Biochemist: The target is a bacterial putative colanic acid biosynthesis acetyltransferase, possibly just one domain of it: MHAWRRFLLRCFGARIGTGAHPYPKCRVWAPWNLVMGAHSCLADHVDCYSVAPITIGAYATVSQYSYLCAATHDYSADDFALRPKPITIGARAWVAADAFVGPGVTVGEGAVVGARASVFKDVPAWAVVGGNPARFLKWRVIRDGTTERS

The starting design is a 73-residue minibinder: NNMAGLSKKEQEKERLLEKLDEAIDLLMMIGSNNVIIADETDDKELKKKAVAIVKKAGELHKEVVEKHEAVAQ

Computed backbone of the complex, before any changes:
Amino acid sequence: MHAWRRFLLRCFGARIGTGAHPYPKCRVWAPWNLVMGAHSCLADHVDCYSVAPITIGAYATVSQYSYLCAATHDYSADDFALRPKPITIGARAWVAADAFVGPGVTVGEGAVVGARASVFKDVPAWAVVGGNPARFLKWRVIRDGTTERS
Amino acid sequence: NNMAGLSKKEQEKERLLEKLDEAIDLLMMIGSNNVIIADETDDKELKKKAVAIVKKAGELHKEVVEKHEAVAQ
């Protein structure tokens, strides 16, 4: 059924790469704002709040119960206006379970957002962050490979 | 599975109904979510489209439920 779900999302304007896995229980608010790179994953119970564009890079994984919140409200404005801001999850990044990624955030290539972390600022490529608010913990180490930094 | 005793043709029909169920669920998700977005952004054109999607999903859901009951009997 993954091929059928990819087709349905594409009918609503999503750009879904080969082998990408938008799981059935993932909530996609506005598929026309979603880009999923090849072999990327949006797990069950991810809330993909795509009021602004959300881009998931190739081989990136967003694990269950995480929230990609591409908008905020301006609590200083009289009308409490909705402020959409795009989110980018870099290629090979891993957003672990039950994490929050706030509006306008770029999670860099190969970065790891730890479980239950709340990310309000960009995460450097290959960084591991955690906590609320999320803070740098260490550089990601890939066994049998090279960690690249730009 | 509840397909025990069904012919090959009846099993294929049940699989098609399951595919329709997923499409209807997606329509409902997109429609209802965008009613919320349209209200938040005061976007009347989006509201009209989202409401139309929800209505059509409901009509299709009713048809699929009736077809599932017929197959199960």

How does it sit?

Structural biologist: All structures and outcomes here are predicted rather than measured, so real binding may differ. The binder's first helix forms the interface. Its Lys19, Glu22, Ala23, Leu26 and Leu27 lie along the target's N-terminal stretch, including the helix bearing Trp4, Arg5, Leu8 and Phe12. Farther along, binder residues from Met29 to Ile37 meet the target's Arg27–Trp29 loop and nearby Trp32.

Biochemist: Binder Asp42 sits in a loop, with no lasting target contact. Does Asp42→Thr affect binding?

Structural biologist: It seems to: predicted binding improves greatly, making this the running best. Thr42 doesn't engage the target either, so the effect may be indirect. Binder Asn33 gains a hydrogen bond to the target's Val28 backbone, while binder Leu26 and Leu46 reach target Arg5 and Trp32, respectively. Binder Asn34 and Glu40 let go of target Trp32 and His73.

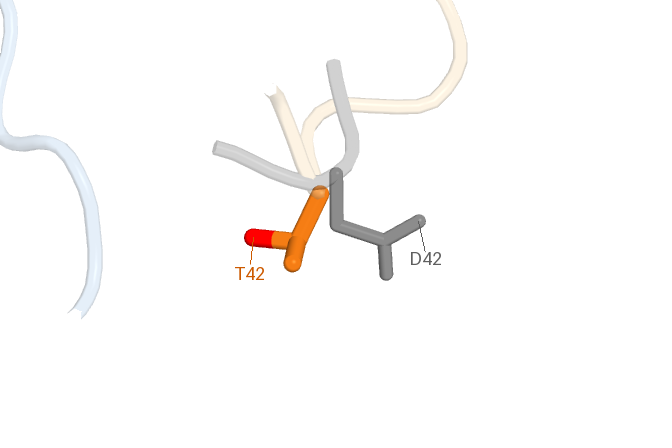
Asp42→Thr, with the old binder laid onto the new pose, the old side chain gray and the new orange; target residues, otherwise blue, are too distant to draw. The close-ups each come from a single predicted structure, whose polar contacts are dashed; the discussion ignores those that don't recur across predictions.

Biochemist: Binder Asn33 hydrogen-bonds to target Arg27 and the Val28 backbone and rests against Trp29. Gly58, in the binder's second helix, has no regular partner. What should Asn33→Leu + Gly58→Ala do to complex formation?

Structural biologist: It is predicted to be strongly disfavoured. The binder takes a different pose, with Leu33 disengaged and Ala58 against target Cys11 and Phe12. Leucine's side chain cannot form hydrogen bonds, which may release the target loop.

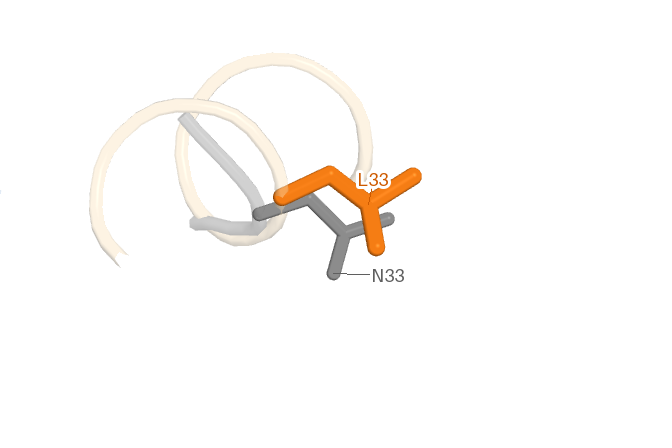
Asn33→Leu, with the old binder overlaid on the new pose and no target residue in range.

Biochemist: Binder Val64, in the second helix, is off the interface. Is Asn33→Leu + Val64→Ala a weaker or stronger partner?

Structural biologist: Weaker, the prediction suggests. The pose changes again, and neither new residue holds the target. The missing asparagine is a plausible cause.

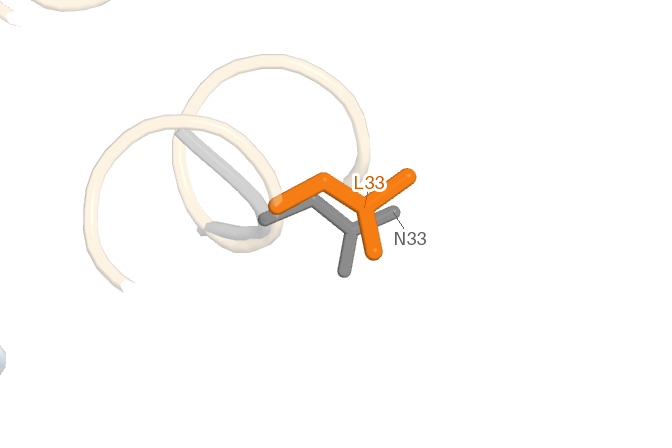
Asn33→Leu, with the old binder placed on this variant's pose and no target residue nearby.

Biochemist: Binder Leu60, also in the second helix, touches target Phe12. Does Asn33→Leu + Leu60→Met alter binding?

Structural biologist: Modelled binding weakens sharply. The pose shifts, neither new side chain keeps a contact, and binder Leu26 leaves target Arg5. This step doesn't reveal methionine's own effect.

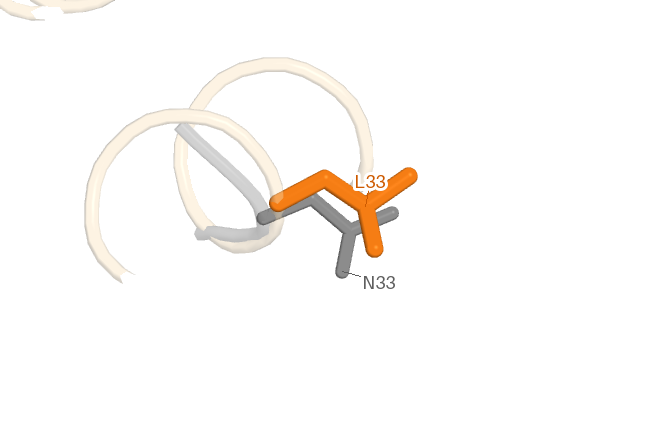
Asn33→Leu, with the old binder superposed on the new pose and the target too distant to draw.

Biochemist: What is expected from Asn33→Leu alone, changing just that contact with the target loop?

Structural biologist: Complex formation is predicted to be strongly disfavoured. No reliable pose emerges, so new contacts can't be read. The substitution is enough to do the damage, probably because asparagine's hydrogen bonds fix the helix's position in a way that a similarly sized hydrocarbon cannot.

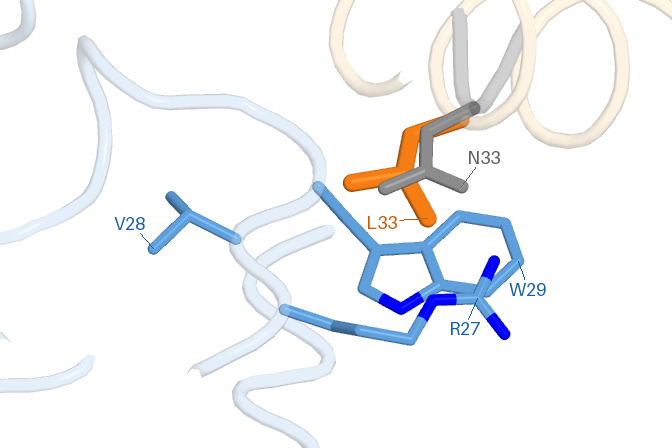
Asn33→Leu, with the variant laid onto the earlier pose beside target Arg27, Val28 and Trp29.

Biochemist: In the binder's second helix, Ile53 touches target Phe12 and Trp32, and Leu60 touches Phe12. Is Ile53→Gly + Leu60→Met weaker or stronger?

Structural biologist: Stronger, by prediction, and both substitutions join Thr42 in the running best. Gly53 only grazes target Phe12, while Met60 lies against it. Binder Ala23 gains target Trp4, and binder Asn34 regains target Trp32. Less bulk and a flexible methionine may let the helices settle better, but neither substitution can be credited alone.

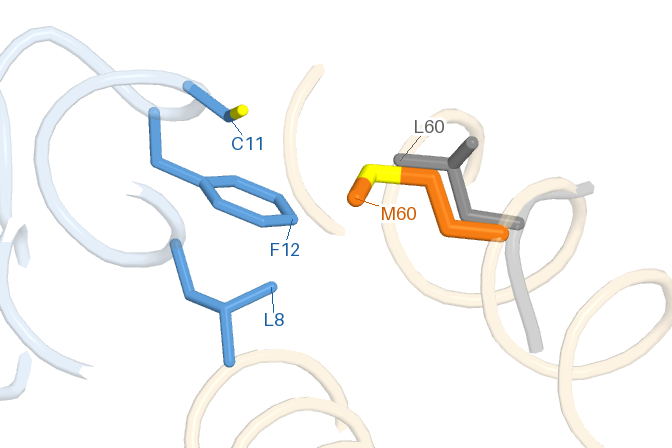
Leu60→Met beside target Leu8, Cys11 and Phe12.

Biochemist: Binder Asn33 still bonds to the target loop in this running best. Does Asn33→Leu matter here?

Structural biologist: It seems to: predicted binding is much weaker. The binder sits differently and Leu33 finds no stable partner, so the need for those hydrogen bonds apparently persists.

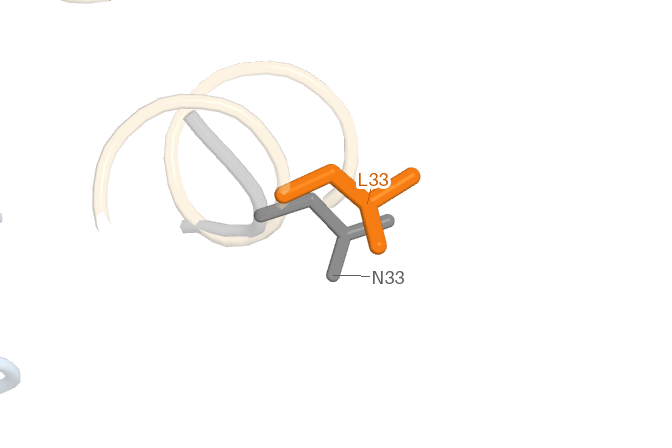
Asn33→Leu, with the old binder laid onto the new pose and no target residue close enough to show.

Biochemist: Binder Asn34 touches target Trp32, and binder Ile37 touches target Trp29 and Val51. What is the forecast for Asn34→Arg + Ile37→Leu?

Structural biologist: The complex is predicted to be far less favoured. Both positions disengage, the pose shifts, and binder Asn33 loses its hydrogen bonds, despite new packing elsewhere. Either arginine's length or leucine's different branching could unseat this end of the helix.

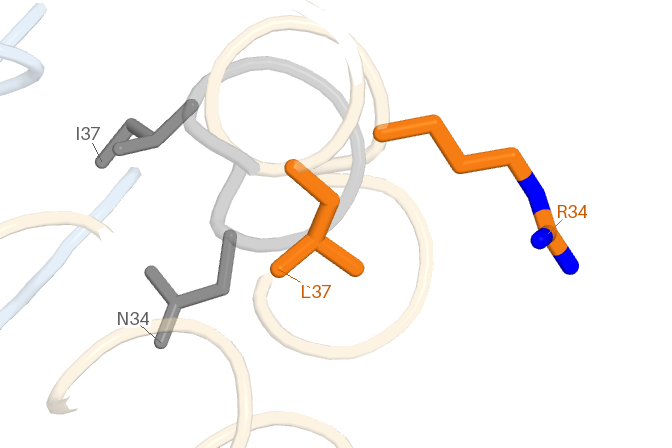
Asn34→Arg + Ile37→Leu, with the old binder overlaid on the new pose and no target residue in range.

Biochemist: Binder Lys19 lies against target Met1 and Trp4, with a backbone hydrogen bond to Trp4. Binder Met60 meets target Phe12. Is Lys19→His + Met60→Ala a stronger or weaker partner?

Structural biologist: Much weaker, as modelled. His19 keeps the Trp4 interactions but loses Met1, and Ala60 falls short of Phe12. Both replacements may lack the necessary reach, though their effects aren't separated.

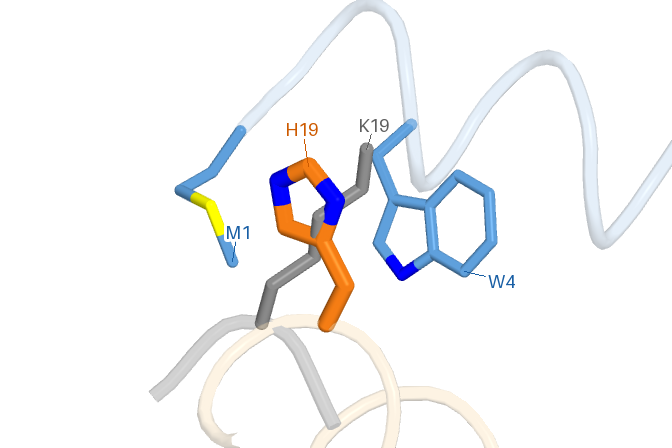
Lys19→His beside target Met1 and Trp4.

Biochemist: Lys56, in the binder's second helix, hydrogen-bonds to the target's Cys11 backbone and touches Cys11 and Phe12, sharing that ring with binder Met60. Does Lys56→Leu + Met60→Phe affect binding?

Structural biologist: Yes, predicted binding weakens. Leu56 keeps only Phe12, and Phe60 meets target Leu8 instead. The added hydrophobic surface probably doesn't repay the lost hydrogen bond and altered packing.

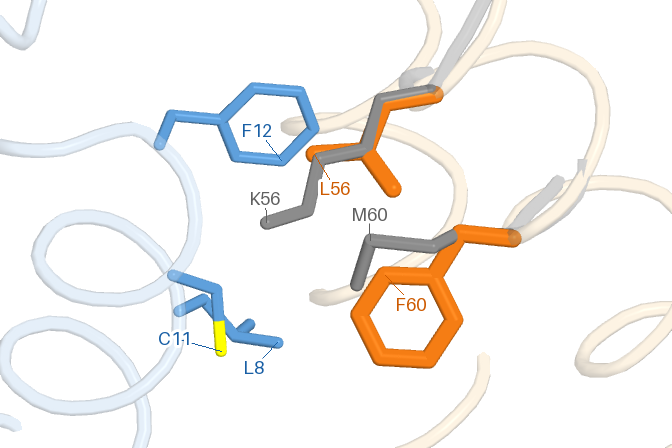
Lys56→Leu + Met60→Phe beside target Leu8, Cys11 and Phe12.

Biochemist: Binder Glu22 touches target Met1 and Trp4 and forms a salt bridge with Arg5. Binder Val51, in the second helix, has no steady partner. What should Glu22→Asp + Val51→Leu do?

Structural biologist: Complex formation is predicted to suffer greatly. Asp22 retains only Met1, and Leu51 stays off the interface. Binder Lys19 and Ala23 also lose target Met1 and Leu8, respectively. Aspartate keeps the charge but is one carbon shorter, so reach may be the problem, although Leu51 could contribute.

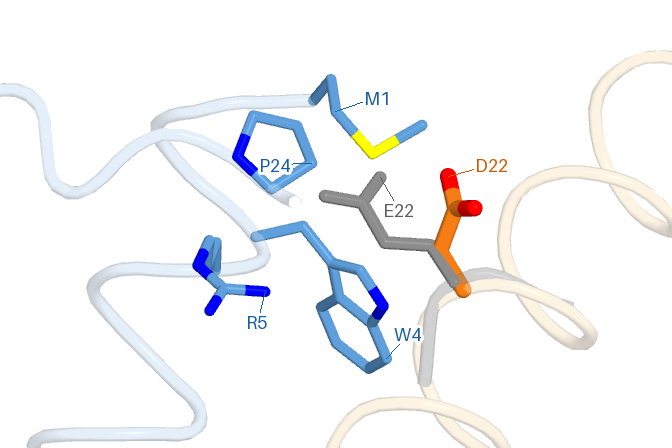
Glu22→Asp beside target Met1, Trp4, Arg5 and Pro24.

Biochemist: Ala50, in the binder's second helix, just brushes target Trp32. Is Ala50→Leu weaker or stronger?

Structural biologist: Weaker, according to the prediction. Leu50 does settle against Trp32, so the contacts don't explain the result. An added contact need not improve a design.

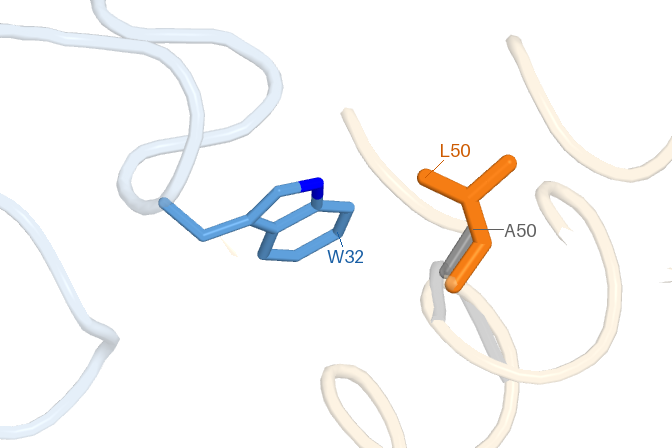
Ala50→Leu beside target Trp32.

Biochemist: Binder Met29 lies on target Arg27 and Val28, and binder Leu46, in the second helix, on target Trp32. Does Met29→Leu + Leu46→Phe change binding?

Structural biologist: Computed binding falls steeply. Leu29 keeps the same partners, but Phe46 moves to target Pro84. Binder Asn33 loses its bond to Arg27, and binder Glu22 and Ala23 leave target Trp4. Either new shape may nudge the first helix out of place.

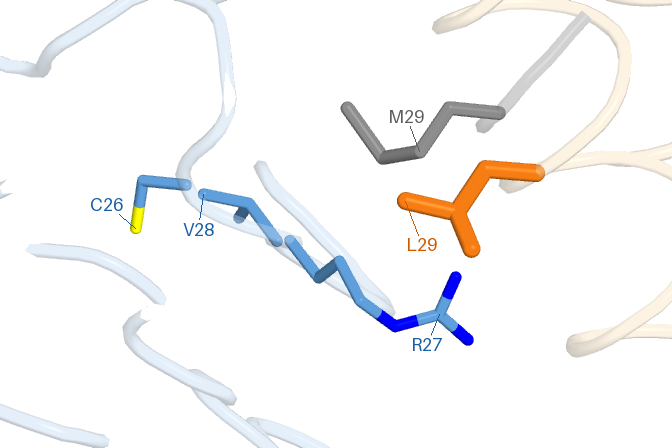
Met29→Leu beside target Cys26, Arg27 and Val28.

Biochemist: Binder Ala23 nestles against target Trp4 and Leu8. What is predicted for Ala23→Ser?

Structural biologist: The complex is expected to be strongly disfavoured. Ser23 hydrogen-bonds to Trp4 but loses alanine's packing, and binder Glu22 loses Trp4 too. A hydroxyl probably costs more to bury in this nonpolar patch than its bond returns.

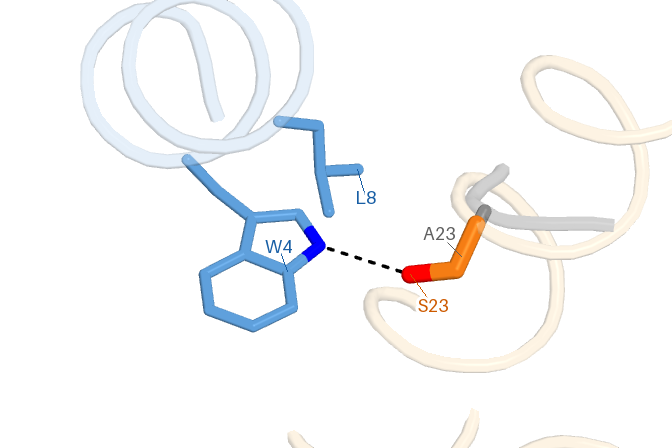
Ala23→Ser beside target Trp4 and Leu8.

Biochemist: Together, binder Lys19 and Ala23 cover target Met1, Trp4 and Leu8. Is Lys19→Ile + Ala23→Leu a weaker or stronger partner?

Structural biologist: Weaker, in the model. Both keep their packing partners, but the backbone hydrogen bond to Trp4 goes, as does binder Glu22's contact with that ring. New contacts elsewhere don't compensate. Leucine's bulk or isoleucine's branching may disturb the fit around Trp4.

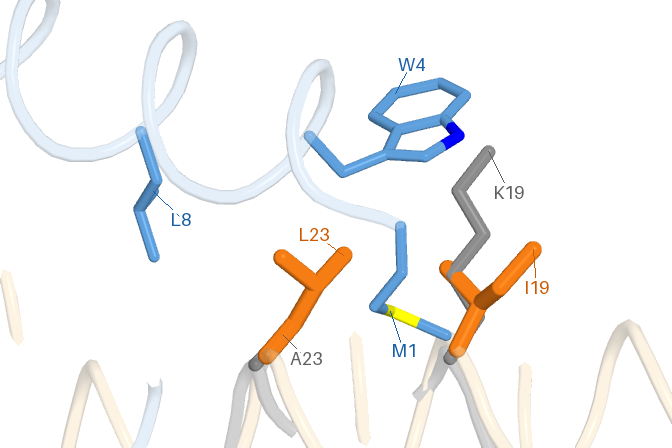
Lys19→Ile + Ala23→Leu beside target Met1, Trp4 and Leu8.

Biochemist: Binder Glu22 pairs with target Arg5, and binder Ile30 touches target Phe12 and Pro31. Does Glu22→Trp + Ile30→Tyr affect binding?

Structural biologist: Predicted binding weakens greatly, and the pose is too uncertain to assign contacts. Tryptophan cannot form the salt bridge, and either large ring might crowd the interface.

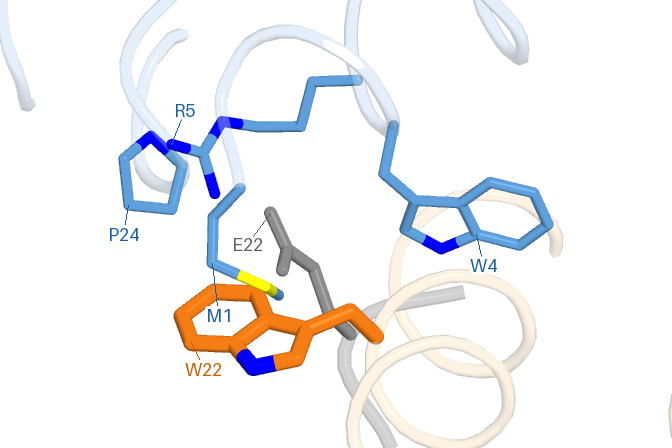
Glu22→Trp with target Met1, Trp4, Arg5 and Pro24.

Biochemist: Binder Met60 rests on target Phe12. What should Met60→Lys do to complex formation?

Structural biologist: It is predicted to be heavily disfavoured. Lys60 makes no lasting contact, and binder Ala23 loses target Trp4. Lysine is also long and flexible, so its charge is the likely mismatch with this hydrophobic surface.

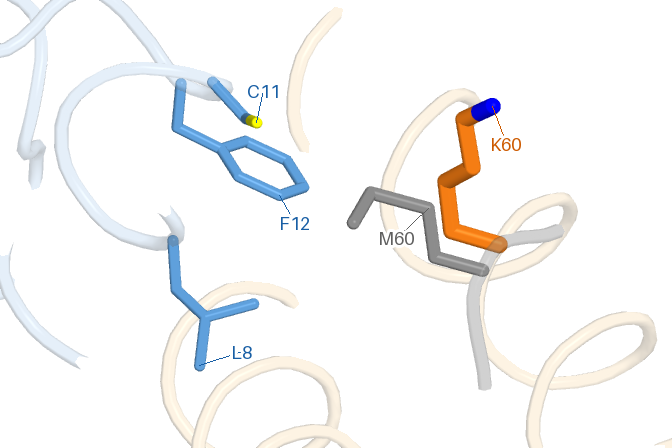
Met60→Lys beside target Leu8, Cys11 and Phe12.

Biochemist: Which design is best overall?

Structural biologist: The one carrying Asp42→Thr + Ile53→Gly + Leu60→Met. It has a confidently modelled interface and is predicted to bind far better than the start.

Its sequence is: NNMAGLSKKEQEKERLLEKLDEAIDLLMMIGSNNVIIADETTDKELKKKAVAGVKKAGEMHKEVVEKHEAVAQ

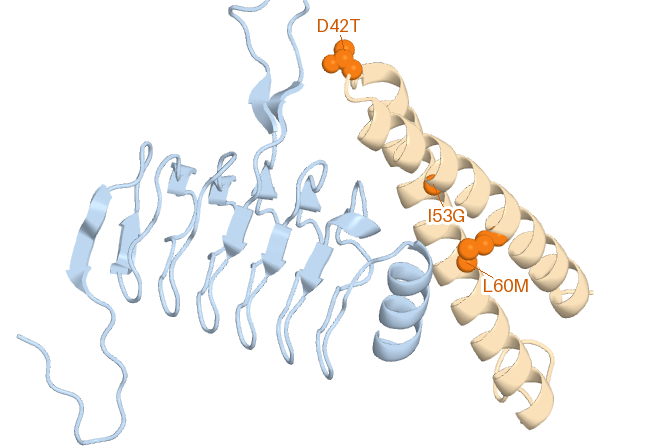
The final complex, with the target pale blue, the binder pale orange and the side chains that differ from the start as orange spheres.

Biochemist: So what does this target want from a binder?

Structural biologist: The predictions favour close hydrophobic packing held in place by polar anchors. The clearest anchor is binder Asn33, bonded to target Arg27 and the Val28 backbone. Binder Glu22, reaching target Arg5, and binder Lys56, bonded to target Cys11, also look useful, though that evidence comes from paired substitutions.

Around target Trp4, the favoured binder has a long Lys19 and a small, nonpolar Ala23. It surrounds target Phe12 with its own Leu27, Ile30, Ala57 and Met60. Binder Ile36 and Ile37 cover target Trp29, while binder Asn34, Leu46 and Lys49 meet target Trp32. Threonine is preferred to aspartate at binder position 42, even without a direct contact.

In the binder, the predictions argue against leucine at 33 or 50, a hydroxyl at 23 and a positive charge at 60. More tentatively, they discourage shortening Glu22 or adding large aromatic rings to the interface.